Researcher: The target is a LysR substrate-binding domain-containing protein from Streptomyces.

Target sequence: MQFEPLRTEDLFLIAAPGADIPGGDGEVALKELVDVGLLLPSRIHTIRQVVEAAFQQASLQPRVIGELESVLTLVSAVGADLGATVLPWSAARAILDVRNLEVRRIVEPAIQVKLSLCTSDHQPLSEPAHAVHDLFHELITDFG

Starting minibinder: MEYELELFSNNGNIVVITFDENDDGTITVRFRDSSFEIDPDGSVDKSSEDFKLFLAEILYALF

Predicted starting complex, target first:
């Protein structure tokens, strides 16, 4: 089993159109998020861990108002203005093509996550699985 | 017929994608509540809402 490091991405705040969120000009400072209600996955997810670590390192606490595990559920709740969430840029970019949402890059400091990809060398892949793996590898490596 | 693909994130999280071959020759690709279809000729509509939401779901899970 072999990990291929692909890229590092910034995290973005995602909110409903017209939501009362801080920041401007496409950015929001981390400290401004302390009063923003966040919808995030549970603590087993990298995104949750990285967000909490960033707040902790700045001696701040995030205001987590709900736990939702999938991007579809998170984006639906955010679109209904039930809270904001945090996505890496590539996931945010894909969502913005199909949903009308506000997006701001988190800065001061930027929060970064690393993407790596690995498949099992011992797992036989069917022809469709091979094609999808190659497609996602190409898209993930190009989505920068 | 159903197949699986496993992808692994840097933290060892496992993403399991399933493939279901449909009667019309399309293949439905699924992860969590997201899915998209591969046409019988092997092509994918990368502009579709289904595909973009699936891509976002996979990327989010892989970090």
């Amino acid at each position: 089993m072999q990990f291929e490091p692909l890229r590092t991405e910034d995290l973005f705040l995602i909110a409903a159109p017209g939501a009362d969120i801080p920041g401007g000009d496409g950015e929001v400072a981390l400290k401004e998020l302390v009063d923003v209600g966040l919808l995030l996955p549970s603590r087993i997810h990298t995104i949750r861990q990285v967000v909490e670590a960033a707040f902790q390192q700045a001696s701040l606490q995030p205001r987590v108002i709900g736990e939702l595990e999938s991007v579809l559920t998170l984006v639906s709740a955010v679109g209904a203005d039930l809270g904001a969430t945090v996505l890496p840029w590539s996931a945010a970019r894909a969502i913005l093509d199909v949903r009308n949402l506000e997006v701001r890059r988190i800065v001061e400091p930027a929060i970064q996550v690393k993407l790596s990809l690995c498949t099992s060398d011992h797992q036989p892949l069917s022809e469709p699985a091979h094609a999808v793996h190659d497609l996602f590898h190409e898209l993930i490596t190009d989505f920068g | 017929m159903e197949y699986e693909l496993e992808l692994f994130s840097n933290n060892g999280n496992i993403v399991v994608i399933t493939f279901d071959e449909n009667d019309d020759g399309t293949i439905t690709v699924r992860f969590r509540d997201s899915s998209f279809e591969i046409d019988p000729d092997g092509s994918v509509d990368k502009s579709s809402e289904d595909f973009k939401l699936f891509l976002a779901e996979i990327l989010y899970a892989l970090f």

Modeller: All structures and outcomes here are predictions, not experimental measurements.

Researcher: The starting design is our template, the best so far. Its Leu53 touches target Leu72 and Val98, and its Phe63 sits among target Glu9, Pro88 and Val113 to Leu115. What are Leu53Gln and Phe63Met likely to do to binding?

Modeller: Likely diminish it. Gln53 keeps target Leu72 but loses Val98, while Met63 trades target Glu9 and Lys114 for Ile47. A polar amide and a flexible chain may cover these largely nonpolar patches less well.

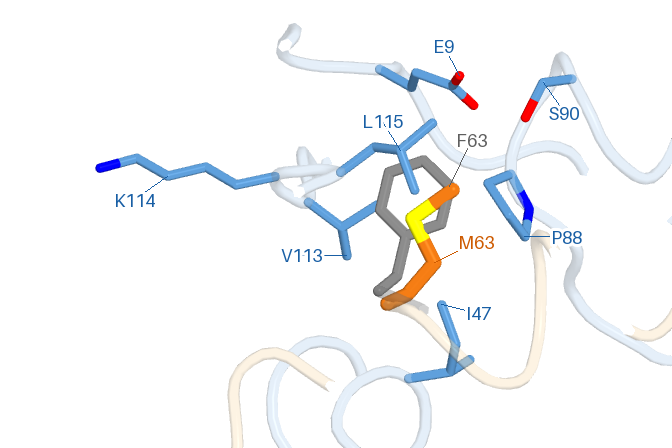
Phe63Met near target Ile47, Pro88 and Leu115, with the old side chain gray, the new one orange and target residues blue. Dashes in these pictures mark polar contacts in a single prediction; the text goes by what most predictions agree on, which may be fewer bonds.

Researcher: Binder Leu7 touches target Leu117, Phe36 meets target Phe136, and Ala56 faces target Ala91 and Ile95. With Leu7Met, Phe36Met and Ala56Lys, would binding get stronger?

Modeller: No, it is predicted to weaken. Both methionines keep their partners, Lys56 lies against target Val71, Ala94 and Ile95, and the binder shifts, breaking the salt bridge from Glu49 to target Arg99. Lysine may be too long for this spot.

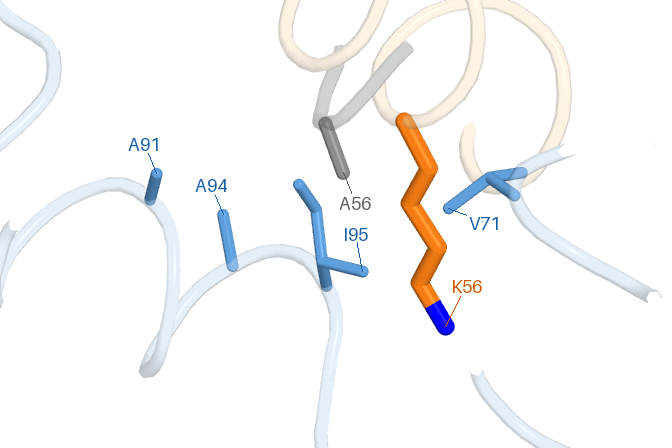
Ala56Lys beside target Val71, Ala91, Ala94 and Ile95.

Researcher: In the binder's helix, Glu57 hydrogen-bonds to the target backbone at Val71 and Leu72, and Tyr60 nestles among target residues including Pro41, Ile47 and Leu87. Assume Glu57Met and Tyr60Asp are introduced. Is binding predicted to drop?

Modeller: Yes, predicted to drop sharply. The candidate has no reliable bound arrangement. Methionine cannot replace the carboxylate's hydrogen bonds, and aspartate would put charge in a hydrophobic pocket, so either could be responsible.

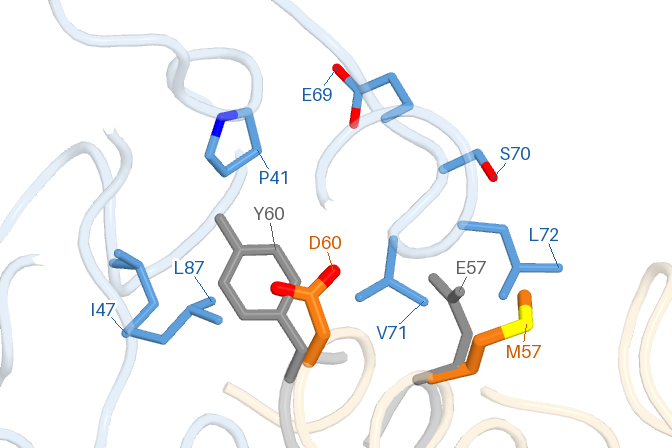
Tyr60Asp and Glu57Met with target Pro41, Ile47, Val71 and Leu72.

Researcher: On the binder's first strand, Phe8 touches target Met1 and Cys118. Loop residue Asn11 grazes target Thr46, and helix residue Ile58 grazes target Phe136. Is a candidate with Phe8Asn, Asn11His and Ile58Val worth synthesizing for tighter binding?

Modeller: Yes, predicted binding improves, and it becomes the template. Asn8 keeps the backbone hydrogen bond to target Cys118, suggesting the ring is dispensable. His11 rests on target Thr46 and bonds to the backbone of Lys114, while Val58 settles against target Phe136. Closer fit at either site could explain the gain.

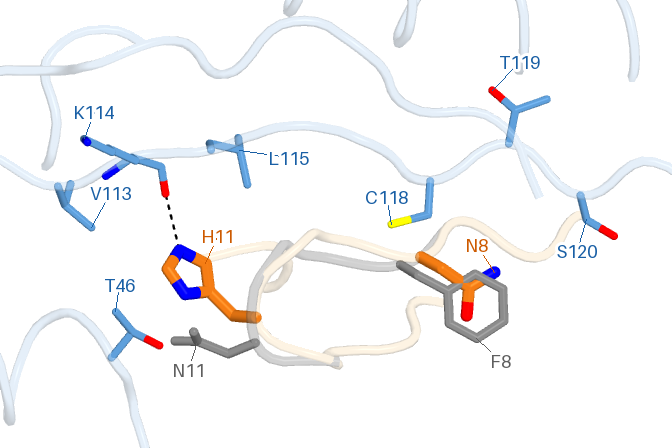
Phe8Asn and Asn11His near target Thr46, Lys114 and Cys118.

Researcher: Binder Leu59 touches target Ser90, Phe136 and Ile140, and Tyr60 fills its pocket. Are Leu59Met and Tyr60Arg favourable or unfavourable for binding?

Modeller: Strongly unfavourable, as modelled. The binder shifts, and Met59 moves to target Ala91, Ala94 and Ile95. Arg60 bonds to the target backbone at Leu68 and Glu69 but leaves Ile47, Leu74, Leu87 and Pro88. The new bonds probably cannot repay that lost packing.

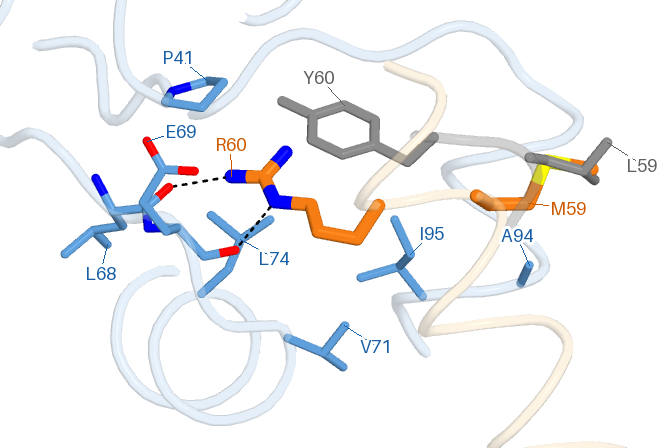
Tyr60Arg and Leu59Met with target Leu68, Glu69, Ala94 and Ile95.

Researcher: Binder Phe54 leans on target Phe136, and Glu57 bonds to target Ser70, Val71 and Leu72. Which direction does affinity move with Phe54Ala and Glu57Gly?

Modeller: Downward, in the prediction. Ala54 makes no lasting contact, and Gly57 only brushes target Val71. The truncations remove packing and hydrogen bonds, and glycine may also loosen the helix.

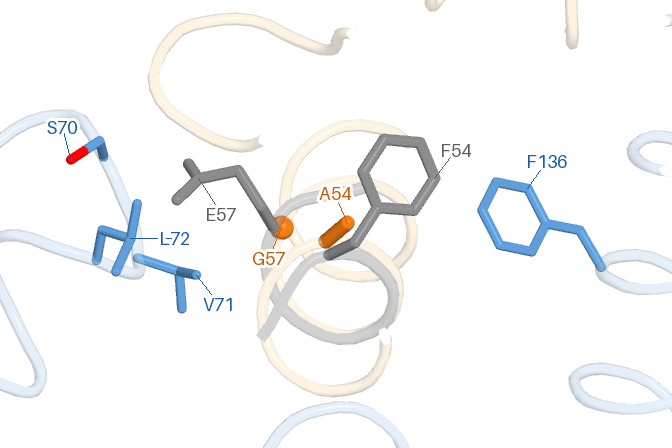
Glu57Gly and Phe54Ala with target Ser70, Val71, Leu72 and Phe136.

Researcher: Binder Leu5 lies against target Leu125, Val132 and His133, and Phe63 occupies the site around target Pro88. What are Leu5Trp and Phe63Met likely to do to binding?

Modeller: Likely diminish it greatly. Trp5 exchanges target Leu125 for Phe136, Met63 loses target Ile47, and binder Asn10 loses its backbone pairing with target Ser116. The bulky indole may displace the strand, though its effect is not separated from methionine's.

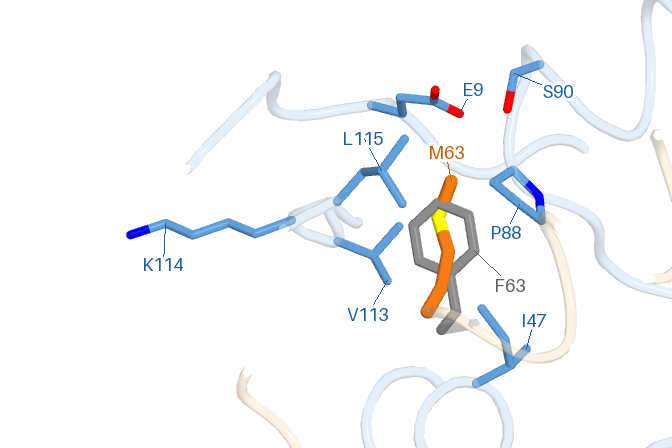
Phe63Met among target Glu9, Ile47, Pro88 and Val113.

Researcher: Binder Tyr3 touches target Ser126 and Pro128, Glu4 skims target Leu125, and Lys52 forms a salt bridge with target Asp97. Would Tyr3Ala, Glu4Ile and Lys52Leu strengthen binding?

Modeller: No, it is expected to weaken. Ala3 and Ile4 hardly reach the target, and Leu52 retains only target Val98. Losing the charge pair or the tyrosine's packing could account for it.

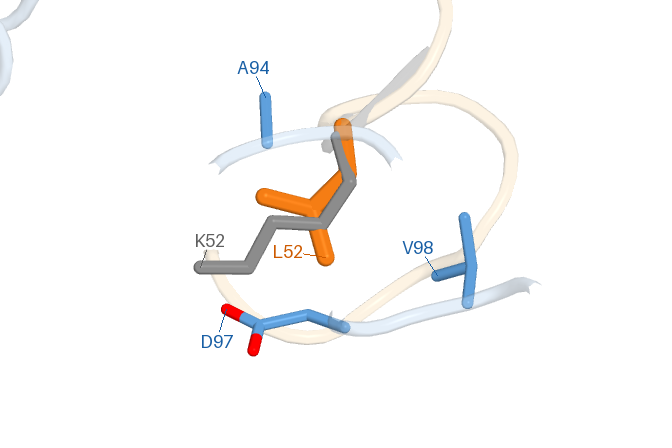
Lys52Leu beside target Ala94, Asp97 and Val98.

Researcher: Assume Lys52Arg and Leu59Ile instead, changing the helix residues that meet target Asp97 and Ile140, respectively. Is binding predicted to drop?

Modeller: No, it's predicted to rise, and both mutations enter the template. Arg52 keeps the salt bridge and adds a hydrogen bond to the backbone of target Ala94, despite the nearby positive charge of target Arg93. Ile59 touches target Ser90, Ala91 and Ile140. Arginine's ability to engage several partners plausibly helps, though isoleucine may contribute too.

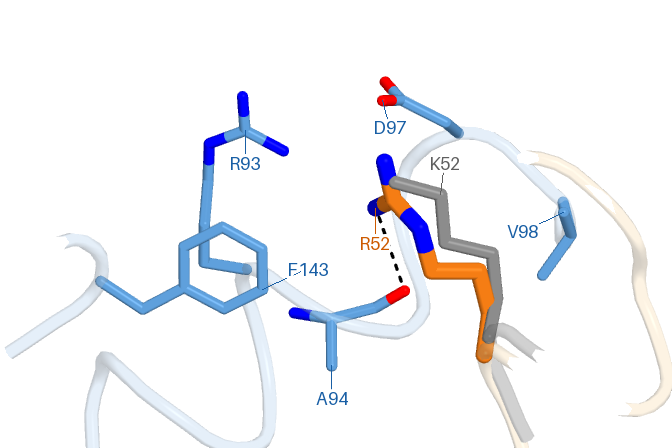
Lys52Arg with target Arg93, Ala94, Asp97 and Val98.

Researcher: Binder Phe54 still meets target Phe136, and Glu57 holds the target backbone at Val71 and Leu72. Is Phe54Leu with Glu57Asp worth making for tighter binding?

Modeller: Yes, likely worth it: computed binding improves, making this the template. Leu54 and Asp57 preserve those interactions, while binder Leu53 gains target Leu72 and binder Ala56 gains target Val71. Smaller side chains with similar chemistry may let the helix sit closer.

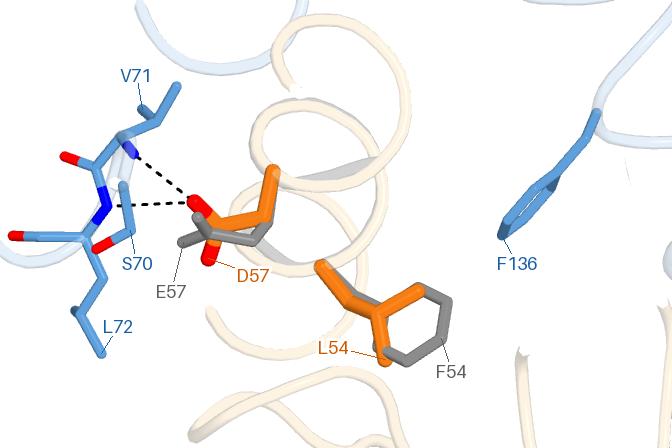
Glu57Asp and Phe54Leu with target Val71, Leu72 and Phe136.

Researcher: Val16 and Glu21, on the binder's second strand, have no stable target contact, and loop residue Asp33 grazes target Leu72. Are Val16Thr, Glu21Gln and Asp33Glu favourable or unfavourable?

Modeller: Unfavourable for predicted binding. Thr16 stays out of contact, Glu33 remains marginal, and Gln21 reaches target Pro128, while binder Tyr3 loses its packing there. These peripheral changes offer no clear explanation.

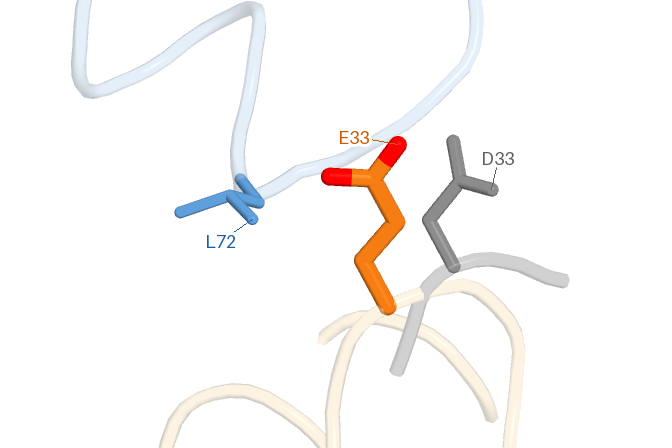
Asp33Glu near target Leu72.

Researcher: In the loop before the binder's helix, Lys46 rests on target Leu135 and Ser47 brushes target Val98. Which way does affinity move with Lys46Arg and Ser47Lys?

Modeller: Downward, as computed. Arg46 leaves target Leu135 for a salt bridge with Glu138, and Lys47 gains nothing. That charge pair may be worth less than the packing it replaces.

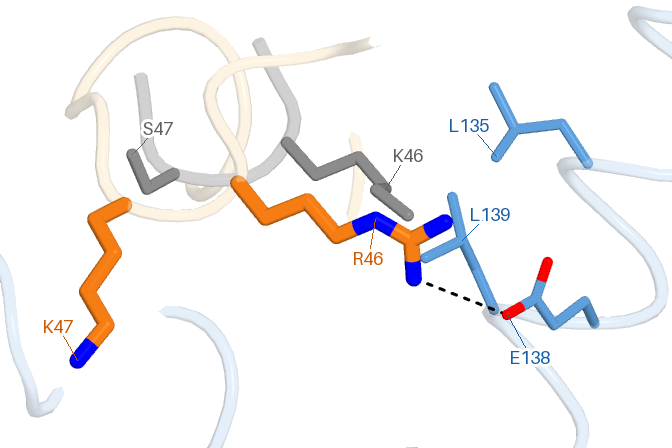
Lys46Arg and Ser47Lys with target Leu135, Glu138 and Leu139.

Researcher: Binder Leu62 touches target Leu117, and Phe63 contacts target Glu9, Ile47, Pro88, Val113 and Leu115. What are Leu62Tyr and Phe63Glu likely to do to binding?

Modeller: Likely diminish it severely; the binder can no longer be placed with confidence. Glutamate probably suits a greasy site beside target Glu9 poorly, and tyrosine could add crowding.

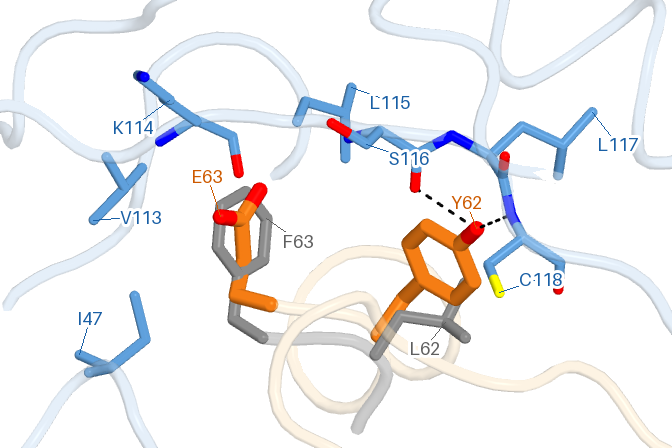
Phe63Glu and Leu62Tyr with target Ile47, Val113, Leu115 and Leu117.

Researcher: Binder Arg32 skims target Glu69 and Ser70 from a loop, while helix residue Phe51 spans target Leu135, Phe136 and Leu139. Would binding get stronger with Arg32Lys and Phe51Leu?

Modeller: No, the prediction is weaker binding. Lys32 bonds to the backbone of target Glu69, but Leu51 reaches only target Leu139. Covering this broad hydrophobic patch seems to take more than leucine offers.

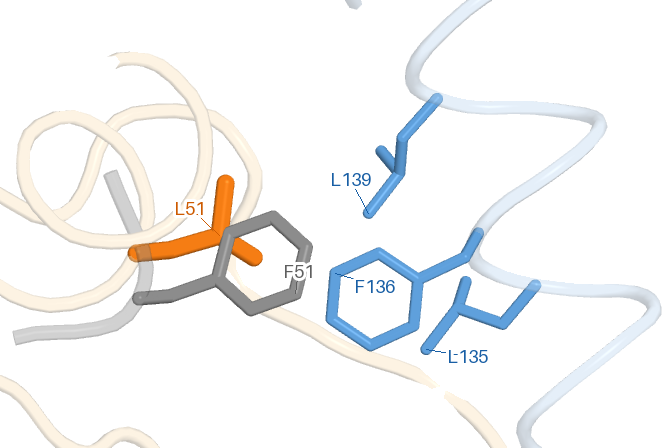
Phe51Leu against target Leu135, Phe136 and Leu139.

Researcher: Binder Glu49 pairs with target Arg99, and Tyr60 sits in the pocket lined by target Pro41 and Leu74. With Glu49Tyr and Tyr60Met, is binding predicted to drop?

Modeller: Yes, predicted to drop steeply. Tyr49 touches target Val98 and Arg99 without a salt bridge. Met60 gains target Ala91 but stops packing against Pro41, His45 and Leu74. Hydrophobicity alone may not satisfy this pocket, although the lost charge pair could also matter.

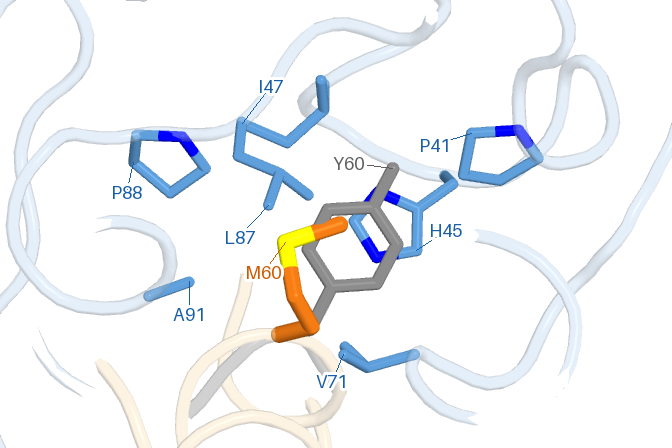
Tyr60Met among target Pro41, His45, Ile47 and Ala91.

Researcher: Binder Tyr3 covers target Ser126, Pro128 and Ala129, and Ser9 lightly meets target Phe3, Leu115 and Ser116. Is Tyr3Thr with Ser9Asn worth synthesizing?

Modeller: No, it is expected to bind far more weakly. Thr3 loses contact, Asn9 only grazes target Ser116, and binder Asn10 comes away from target Leu6 and Leu115. The strand may be unsettled at both ends.

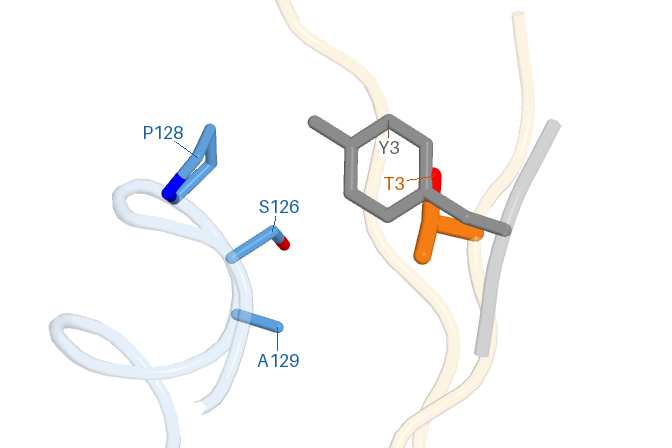
Tyr3Thr near target Ser126, Pro128 and Ala129.

Researcher: Binder Tyr3 covers that same patch, Leu5 meets target Leu125, Val132 and His133, and Asn13 has no regular partner. Are Tyr3Glu, Leu5Val and Asn13Lys favourable or unfavourable?

Modeller: Neither; predicted binding is about level, so the template stays. Glu3 hydrogen-bonds to target Ser126, Val5 touches target Ala129, Val132 and His133, and Lys13 bonds to the backbone of target Ile44. New polar contacts may offset the missing ring.

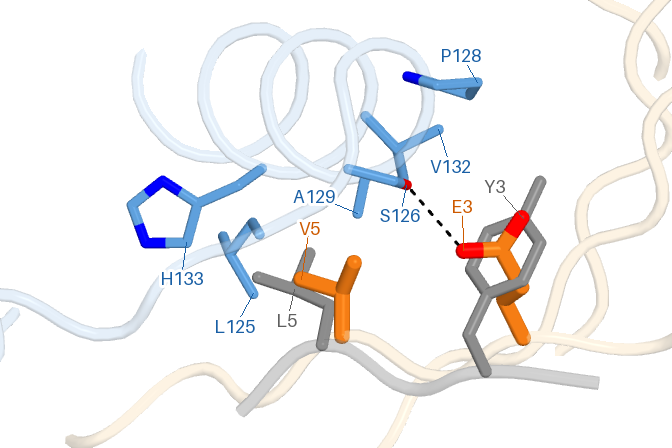
Leu5Val and Tyr3Glu with target Ser126, Ala129, Val132 and His133.

Researcher: Phe19, on the binder's second strand, touches target Pro128, Ala129 and Val132, while Arg32 hardly reaches target Glu69 and Ser70. Where does affinity go with Phe19Ile and Arg32Ala?

Modeller: Downward, by prediction. Ile19 loses target Pro128, and Ala32 is out of contact. Aromatic rings pack well against proline, so that loss may matter, though the arginine's removal could too.

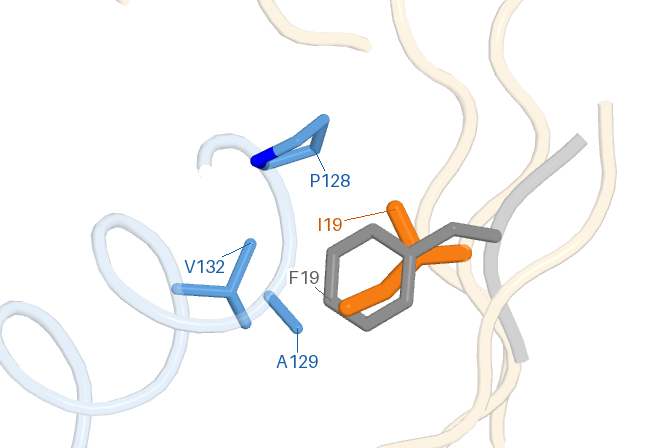
Phe19Ile beside target Pro128, Ala129 and Val132.

Researcher: Which design is best overall?

Modeller: The template carrying Phe8Asn, Asn11His, Lys52Arg, Phe54Leu, Glu57Asp, Ile58Val and Leu59Ile. It is predicted to bind far better than the starting design, with a confidently modelled interface.

Its sequence: MEYELELNSNHGNIVVITFDENDDGTITVRFRDSSFEIDPDGSVDKSSEDFRLLLADVIYALF

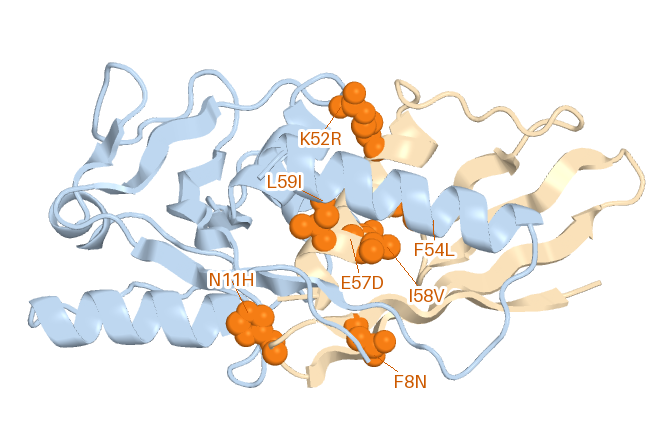
The final complex, with the target pale blue, the binder pale orange and side chains that differ from the start as orange spheres.

Researcher: What does this target want from a binder?

Modeller: The mutations come in groups, so individual preferences are inferences. The predictions favor aromatic residues at the binder's C-terminus: Tyr60 in the pocket around target Pro41, Ile47 and Leu87, and Phe63 beside target Pro88, Val113 and Leu115. They also favor a hydrophobic helix face over target Phe136 and its neighbours, with a ring at binder position 51 and aliphatic side chains at 54, 55, 58 and 59.

The favored polar contacts are a carboxylate at binder position 57 for the backbone of target Val71 and Leu72, arginine at 52 for target Asp97, and glutamate at 49 for target Arg99. Binder Asn8, Asn10 and His11 bond along the target backbone at Cys118, Ser116 and Lys114, while binder Phe19 covers target Pro128.

The predictions argue against charge or methionine at binder positions 60 and 63, bulky replacements at 5 and 56, and stripping the side chains from 54 and 57. Within the helix, they favor modest changes of shape that preserve each contact's chemistry.